# Exploring a minibinder interface on a bacterial HEPN protein

Target, a bacterial HEPN domain-containing protein: MNALVAEWLAKAEQDYHSARRDYRARKFPNYDGAGFHAQQCIEKYLKGFLVSCGQPSAWGHDLLAITEKCLPFFPELELEKPLLALLTKFGVRYRYPGESALKADAKNAIKAMEQLRKLIREKLKLSD

Starting binder, 63 residues: MEEFTPEERREIREIRRRAKRNADIIREQYEATGDDELIKIWDQAEESAERYIEMILEARRRR

Predicted complex (target, then binder):
């Protein structure tokens, strides 16, 4: 595995664990954080995937924009566009004052993250 | 189903099952929030499934 790809995936895994930890915390759950980290996890997985295909890493937080660059190499992502759009909303909506995520919001962000993470890891031929 | 092989029909059923799972997540979020922007995303779930099916069929016809 390319070292830069491995770095992207390691950072993505940090966000994966942070999202789950923020969602599952018993005393002080952080549903805003869970949604944010879920979006970050998938963003970094997609950027790592592009590098694995010999493509430059995309910039930005719009998962659909990044996905469009992935599609020539990863057509299955077409099916996942609704979840990618949902996660993009989580990455922006709860970052600043004014709106706060509920547990149900965070649960759906976690579901979307786990489904996309599994798909991307399978495409990269990673065990889990 | 159009003129698909049994294997292709099985694949299409699986793709549509996954699309429904994704659509259910979007619907749950809409029901929880009332966010009308999610209606647009929910509509995209069906489009995404059909576009993916088209892509697979086109790839196979080129072989």
């Amino acid at each position: 595995m390319n070292a830069l790809v491995a770095e992207w995936l390691a950072k993505a895994e940090q966000d994966y664990h942070s999202a789950r930890r923020d969602y599952r915390a018993r005393k002080f759950p952080n549903y805003d954080g869970a949604g944010f980290h879920a979006q970050q996890c998938i963003e970094k997985y997609l950027k790592g995937f592009l590098v694995s295909c010999g493509q430059p890493s995309a910039w930005g937080h719009d998962l659909l924009a990044i996905t469009e660059k992935c599609l020539p190499f990863f057509p299955e992502l077409e099916l996942e566009k609704p979840l990618l759009a949902l996660l993009t909303k989580f990455g922006v909506r709860y970052r600043y004052p004014g709106e706060s995520a509920l547990k149900a919001d965070a649960k759906n962000a976690i579901k979307a993250m786990e489904q996309l993470r599994k798909l991307i890891r399978e495409k990269l031929k990673l065990s889990d | 189903m159009e003129e698909f092989t049994p294997e292709e029909r099985r694949e299409i059923r699986e793709i549509r099952r996954r699309a429904k799972r994704n659509a259910d997540i979007i619907r749950e979020q809409y029901e929880a929030t009332g966010d009308d922007e999610l209606i647009k995303i929910w509509d995209q779930a069906e489009e995404s499934a059909e576009r993916y099916i088209e892509m697979i069929l086109e790839a196979r016809r080129r072989r």

The binder lays two helices against a mostly helical face of the target. Leu79, Pro82, Leu83 and Leu86 form a nonpolar strip there, bordered by polar and charged residues including Glu78, Glu80, Lys89, Asp105, Asn108, Lys111 and Gln115.

All structures and binding effects here are model predictions, and experiments might show something different. Each mutant is made from, and compared with, the best design so far, called the incumbent. Changes always refer to binder residues.

## D36P

Asp36, early in the binder's second helix, makes no lasting contact with the target. What does proline do here?

Prediction: The mutant ranks about level with the incumbent and is not kept. Pro36 makes no lasting contact either, and a helix's first turn often accommodates proline.

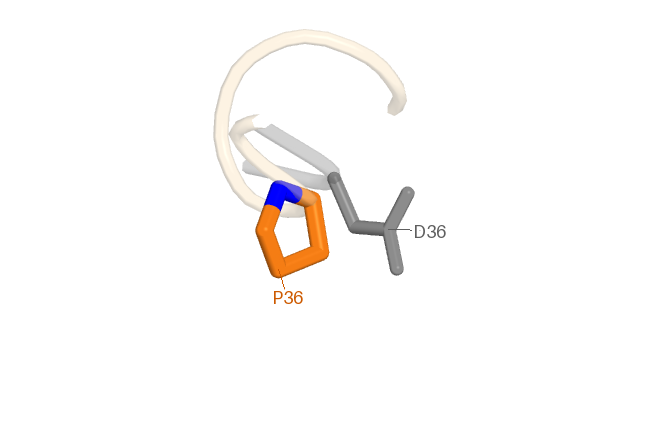
D36P, with no target residue near enough to draw; close-ups show the old side chain gray, the new one orange and target residues blue. Dashes in these pictures mark polar contacts in a single prediction; the discussion ignores those that don't recur across predictions.

## Q29H

Gln29, in the first helix, lies against target Leu86 and Asp105 and hydrogen-bonds to Asp105 and Asn108. How does histidine compare?

Prediction: The modelled interaction gets weaker, so Gln29 stays. His29 keeps the hydrogen bonds but loses Leu86, while binder Met55 loses target Pro75. The ring may fit the nonpolar surface less well than a flexible chain.

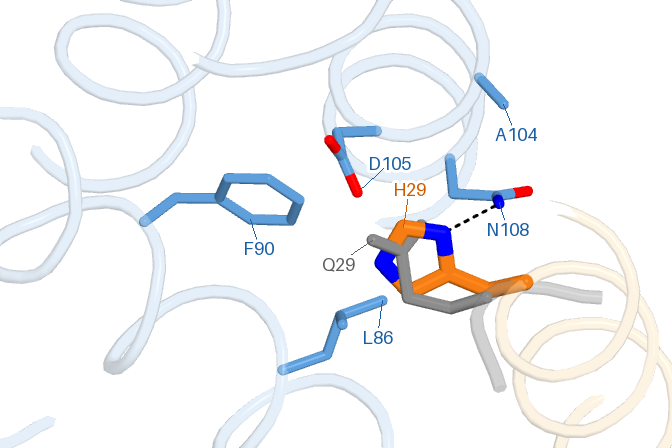
Q29H with target Leu86, Phe90, Ala104, Asp105 and Asn108.

## A32I

Ala32, late in the first helix, only grazes target Ala104. What follows from a larger nonpolar side chain?

Prediction: The change is predicted to boost binding, and this mutant becomes the incumbent. Ile32 rests against Ala104, probably covering surface that alanine's methyl group can hardly reach.

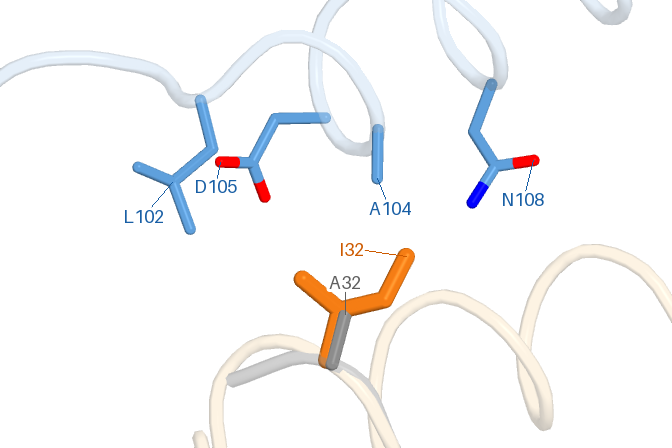
A32I with target Leu102, Ala104, Asp105 and Asn108.

## N22L

Asn22, in the first helix, touches target Leu83 and hydrogen-bonds to Glu80, Gln115 and the backbone of Leu79. What happens with leucine, similar in size but nonpolar?

Prediction: Predicted affinity is far lower, and the change is dropped. Leu22 contacts Glu80 and Leu83, but its side chain cannot hydrogen-bond. Leaving the target's polar groups unpartnered probably costs more than is gained, even with binder Asp35 now nestling against target Arg93.

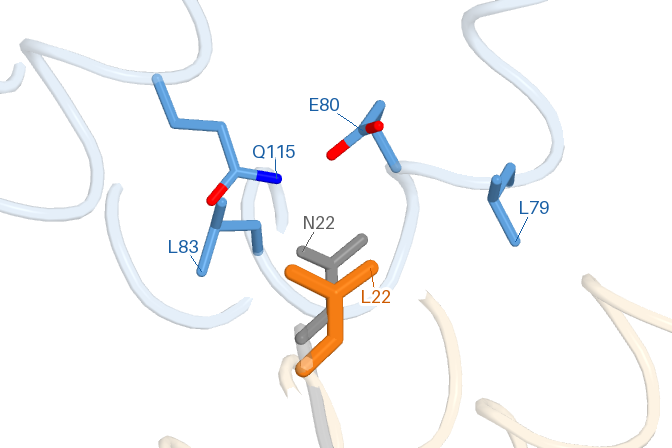
N22L with target Leu79, Glu80, Leu83 and Gln115.

## N22I/I26T

Asn22 makes those hydrogen bonds, while Ile26, a turn along, covers target Pro82 and Leu86. How do isoleucine at 22 and threonine at 26 fare together?

Prediction: The pair ranks far lower and is discarded. Ile22 touches Leu79, Glu80, Pro82 and Leu83 without hydrogen bonding. Thr26 merely brushes Pro82, and binder Tyr52 loses Leu79. Lost polar bonds and lost nonpolar cover could both contribute.

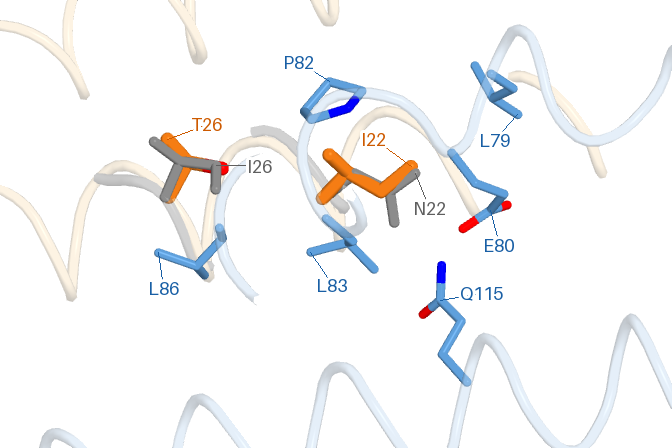
N22I/I26T with target Leu79, Glu80, Pro82, Leu83, Leu86 and Gln115.

## I26T/R51K

Ile26 sits over target Pro82 and Leu86. Arg51, in the second helix, forms a salt bridge with Glu78, close to the like-charged Lys81. What do threonine and lysine do in their places?

Prediction: The predicted effect is negative, and neither change is kept. Lys51 reproduces arginine's contacts, whereas Thr26 loses Leu86 and hardly reaches Pro82. The smaller, more polar threonine is the likelier cause, though it is not tested alone.

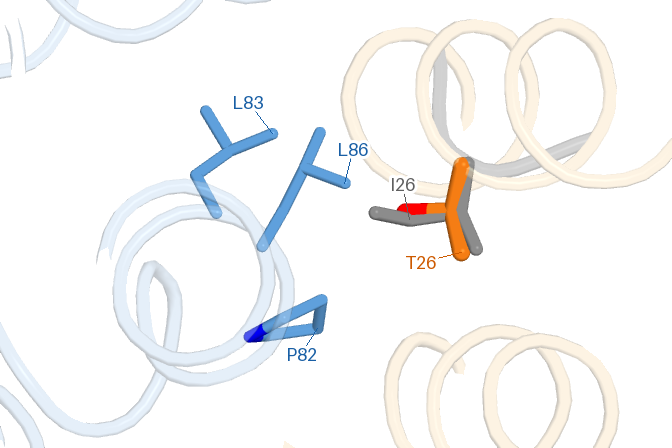
I26T with target Pro82, Leu83 and Leu86.

## I25P

Ile25, within the first helix, lies against target Leu83, Asn108 and Lys111. What is the effect of proline?

Prediction: This mutant ranks lower, so Ile25 remains. Pro25 retains only Leu83, and binder Ala45 loses target Pro82. Proline has less reach and lacks a backbone NH, so it may also strain the helix.

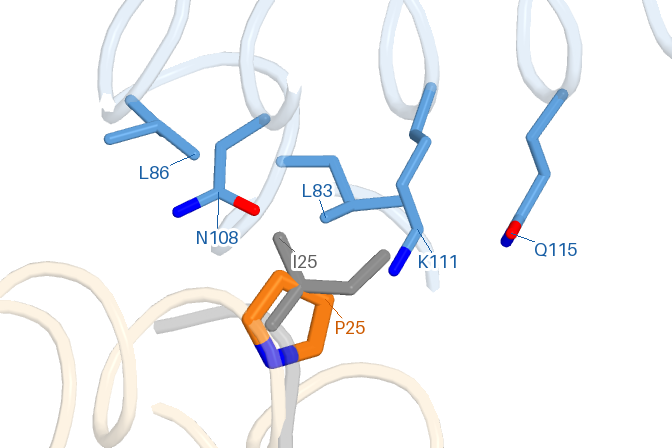
I25P with target Leu83, Leu86, Asn108, Lys111 and Gln115.

## S48Q

In the incumbent, Ser48 of the second helix only skims target Glu78, Leu79, Lys81 and Pro82. Does a longer polar side chain matter?

Prediction: Predicted affinity is essentially unchanged, and the incumbent stands. Gln48 reaches Lys81, but leaning on a flexible surface lysine may be worth little.

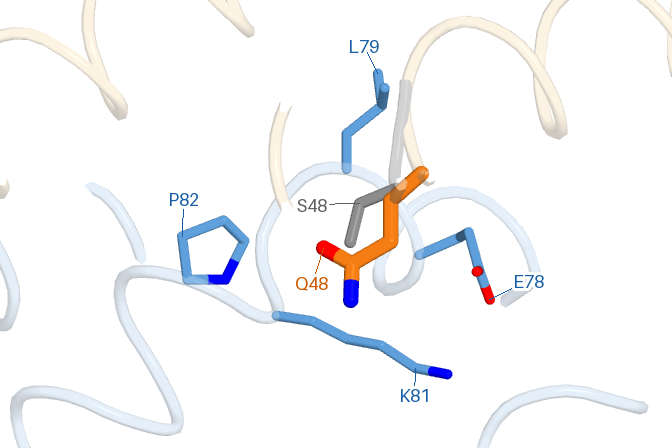
S48Q with target Glu78, Leu79, Lys81 and Pro82.

## N22S

Asn22 hydrogen-bonds to target Glu80, Gln115 and the Leu79 backbone. How does serine, smaller but still polar, compare?

Prediction: The change is predicted to diminish binding and is set aside. Ser22 keeps the Glu80 and Gln115 bonds and the Leu83 contact, but misses the Leu79 backbone. Retaining part of the network may explain why the drop is smaller than with leucine.

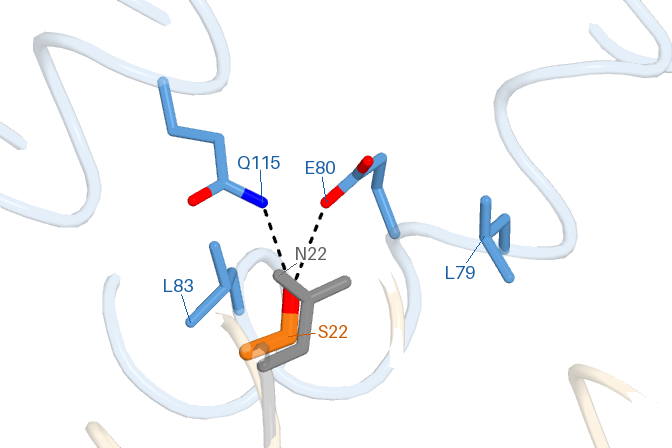
N22S with target Leu79, Glu80, Leu83 and Gln115.

## I41V

Ile41, in the second helix, meets target Pro82 and Ala85. What comes of shortening it by a carbon?

Prediction: The predicted effect is neutral, and Ile41 stays. Val41 touches the same residues, suggesting that the extra carbon adds little.

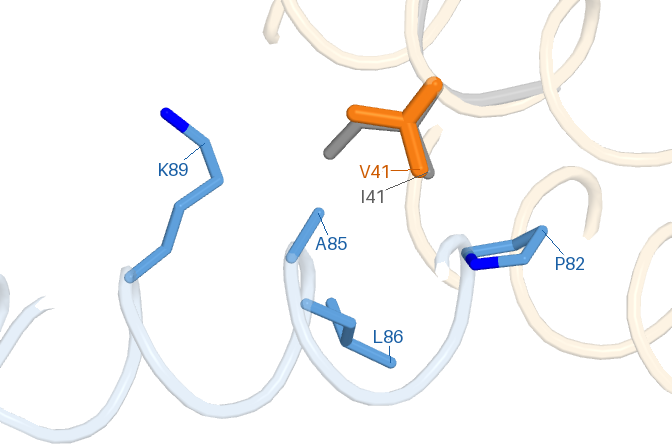
I41V with target Pro82, Ala85, Leu86 and Lys89.

## A49V

Ala49, also in the second helix, has only glancing contact with target Leu79. What does valine's bulk do?

Prediction: The ranking hardly moves, and the change is not adopted. Val49 still only grazes Leu79, so its bulk apparently covers little target surface. A hydrogen bond from binder Ser48 to target Glu78 appears, without evident benefit.

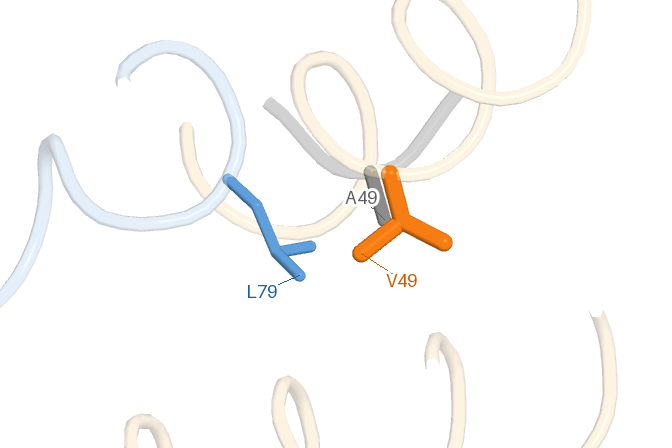
A49V with target Leu79.

## R18M/Y52R

Arg18, in the first helix, lightly touches target Leu79 in the incumbent. Tyr52, in the second, spreads across Pro75, Glu76, Glu78 and Leu79. What happens with methionine at 18 and arginine at 52?

Prediction: The modelled interaction weakens, and both changes are dropped. Met18 and binder Ser48 settle against Leu79, but Arg52 only skims Pro75 and Glu76. Losing the broad aromatic ring plausibly outweighs those gains, although the two changes are not separated.

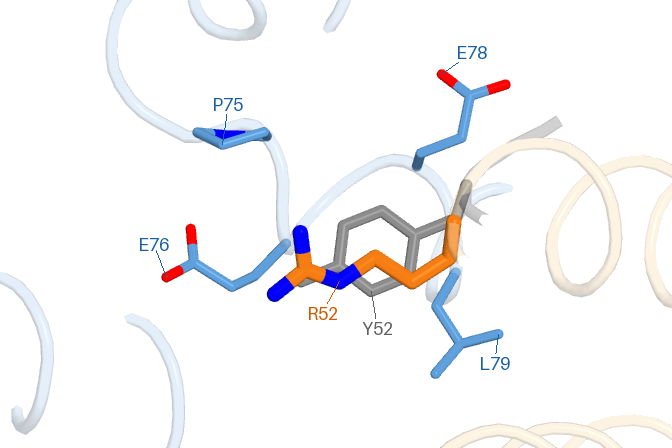
Y52R with target Pro75, Glu76, Glu78 and Leu79.

## N22I/M55I

Asn22 bonds to target Glu80, Gln115 and the Leu79 backbone, while Met55, in the second helix, contacts Pro75 and Glu78. What does isoleucine at both positions do?

Prediction: The mutant ranks about the same, leaving the incumbent in place. Ile22 touches Glu80, Pro82 and Leu83 without hydrogen bonds, and Ile55 keeps only Glu78. Meanwhile, binder Arg18 now hydrogen-bonds to target Gln115, and Ser48 meets Pro82. Arg18 may be taking over part of asparagine's role, but the contacts do not settle why this pair is tolerated.

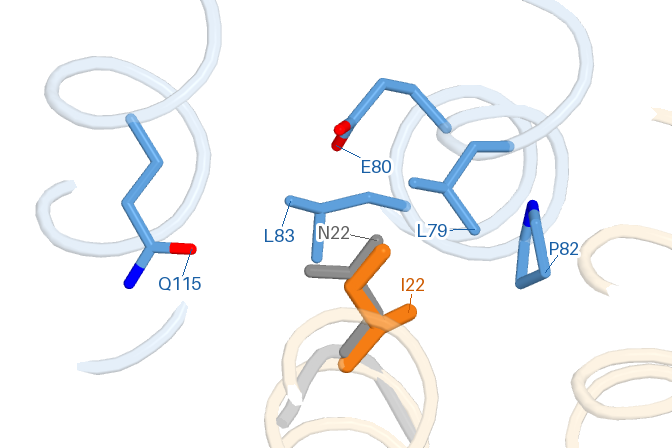
N22I with target Leu79, Glu80, Pro82, Leu83 and Gln115.

## A45V

Ala45, in the second helix, sits against target Pro82. How does valine fare here?

Prediction: Predicted affinity is higher, making this the new incumbent. Val45 keeps the Pro82 contact and binder Ser48 joins it, although Ile26 loses target Leu86. A snugger nonpolar fit around the proline ring is a likely explanation.

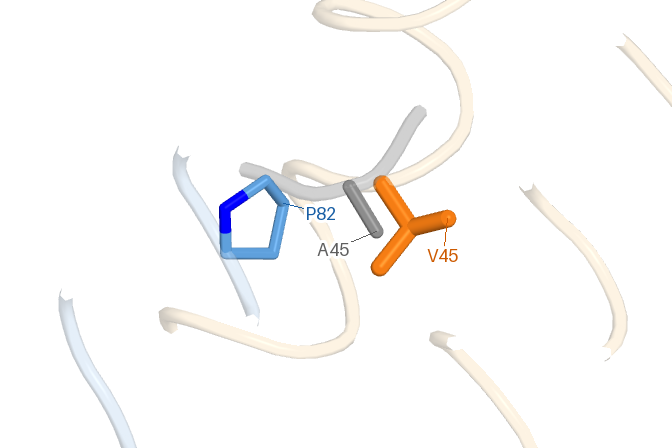
A45V with target Pro82.

## Q29E/Q44S

Gln29 now lies against target Leu86 and Phe90 and hydrogen-bonds to Asp105 and Asn108. Gln44, in the second helix, just brushes Pro82. What follows from glutamate at 29 and serine at 44?

Prediction: The predicted effect is positive, and both changes are carried forward. Glu29 keeps Leu86, Phe90 and the Asn108 bond. It touches Asp105 but loses that hydrogen bond and brings like charges together. Ser44 remains marginal to the interface. These contacts do not explain the gain, and neither change can be credited alone.

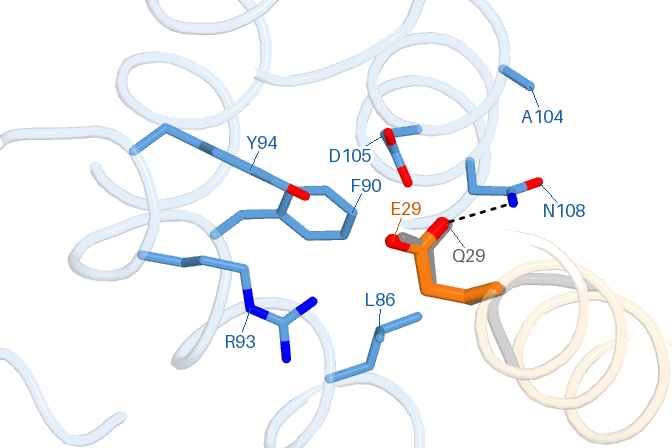
Q29E with target Leu86, Phe90, Arg93, Asp105 and Asn108.

## N22I/T33S

In this incumbent, Asn22 hydrogen-bonds to target Glu80 and Gln115 and touches Leu83. Thr33, at the end of the first helix, grazes Arg93, Tyr94 and Asp105. How do isoleucine at 22 and serine at 33 compare?

Prediction: The modelled interaction gets much weaker, and the incumbent stays. Ile22 contacts Leu79, Glu80 and Leu83 without hydrogen bonding, Ser33 skims Arg93 and Asp105, and binder Leu38 gains target Leu86. Losing asparagine's bonds is the likelier cause, with no new Arg18 bond to Gln115 this time, though T33S may contribute.

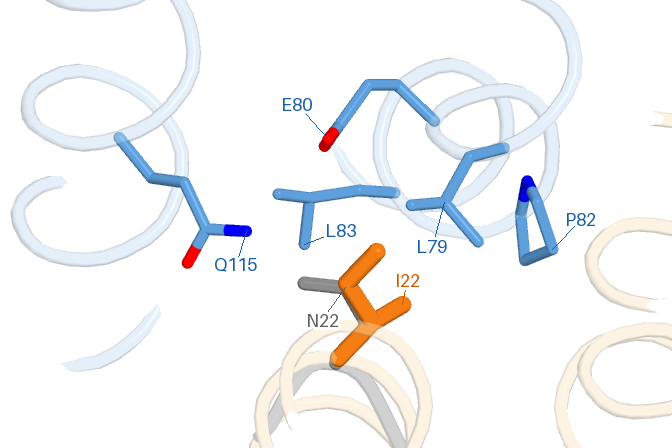
N22I with target Leu79, Glu80, Pro82, Leu83 and Gln115.

## The final design

The best design overall is Q29E/A32I/Q44S/A45V. It ranks far higher than the start, and its interface is predicted with confidence.

Final binder: MEEFTPEERREIREIRRRAKRNADIIREEYEITGDDELIKIWDSVEESAERYIEMILEARRRR

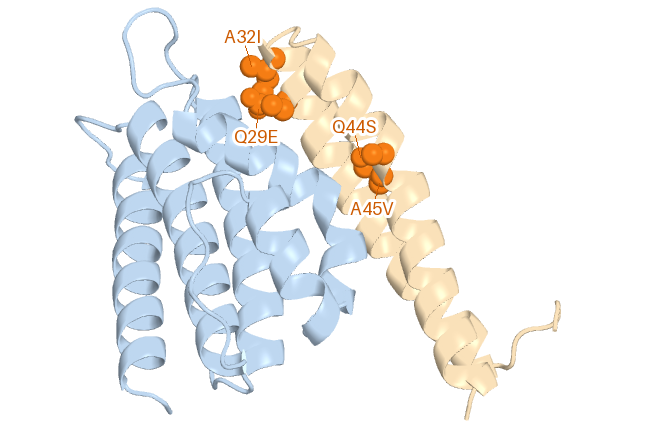
The final complex, with the target pale blue, the binder pale orange and side chains that differ from the start as orange spheres.

## What this target wants from a binder

The predictions favor nonpolar cover over the target's central strip: binder Ile25 on Leu83, Ile26 on Pro82 and Leu86, Val45 on Pro82, and isoleucine or valine at 41. At the ends of the site, they favor Ile32 against target Ala104 and appear to favor Tyr52's ring across Pro75 to Leu79. Added bulk seems useful only where it meets the target closely, as at 32 and 45 but not 49.

Among polar positions, asparagine is favored at 22, pairing with target Glu80 and Gln115. Position 29 appears to suit a flexible glutamine or glutamate that reaches both Leu86 and Asn108. The final model also has salt bridges from binder Arg18 to Glu80, Glu28 to Lys111, Asp35 to Lys89 and Arg93, Glu37 to Lys89, and Arg51 to Glu78, though their individual worth is untested.

The predictions argue against proline at 25, histidine at 29 and serine at 22, and, from paired changes only, against threonine at 26 and arginine at 52. Nonpolar residues at 22 carry the greatest risk: every such mutant ranks far lower except N22I/M55I, where Arg18 supplies a bond to Gln115.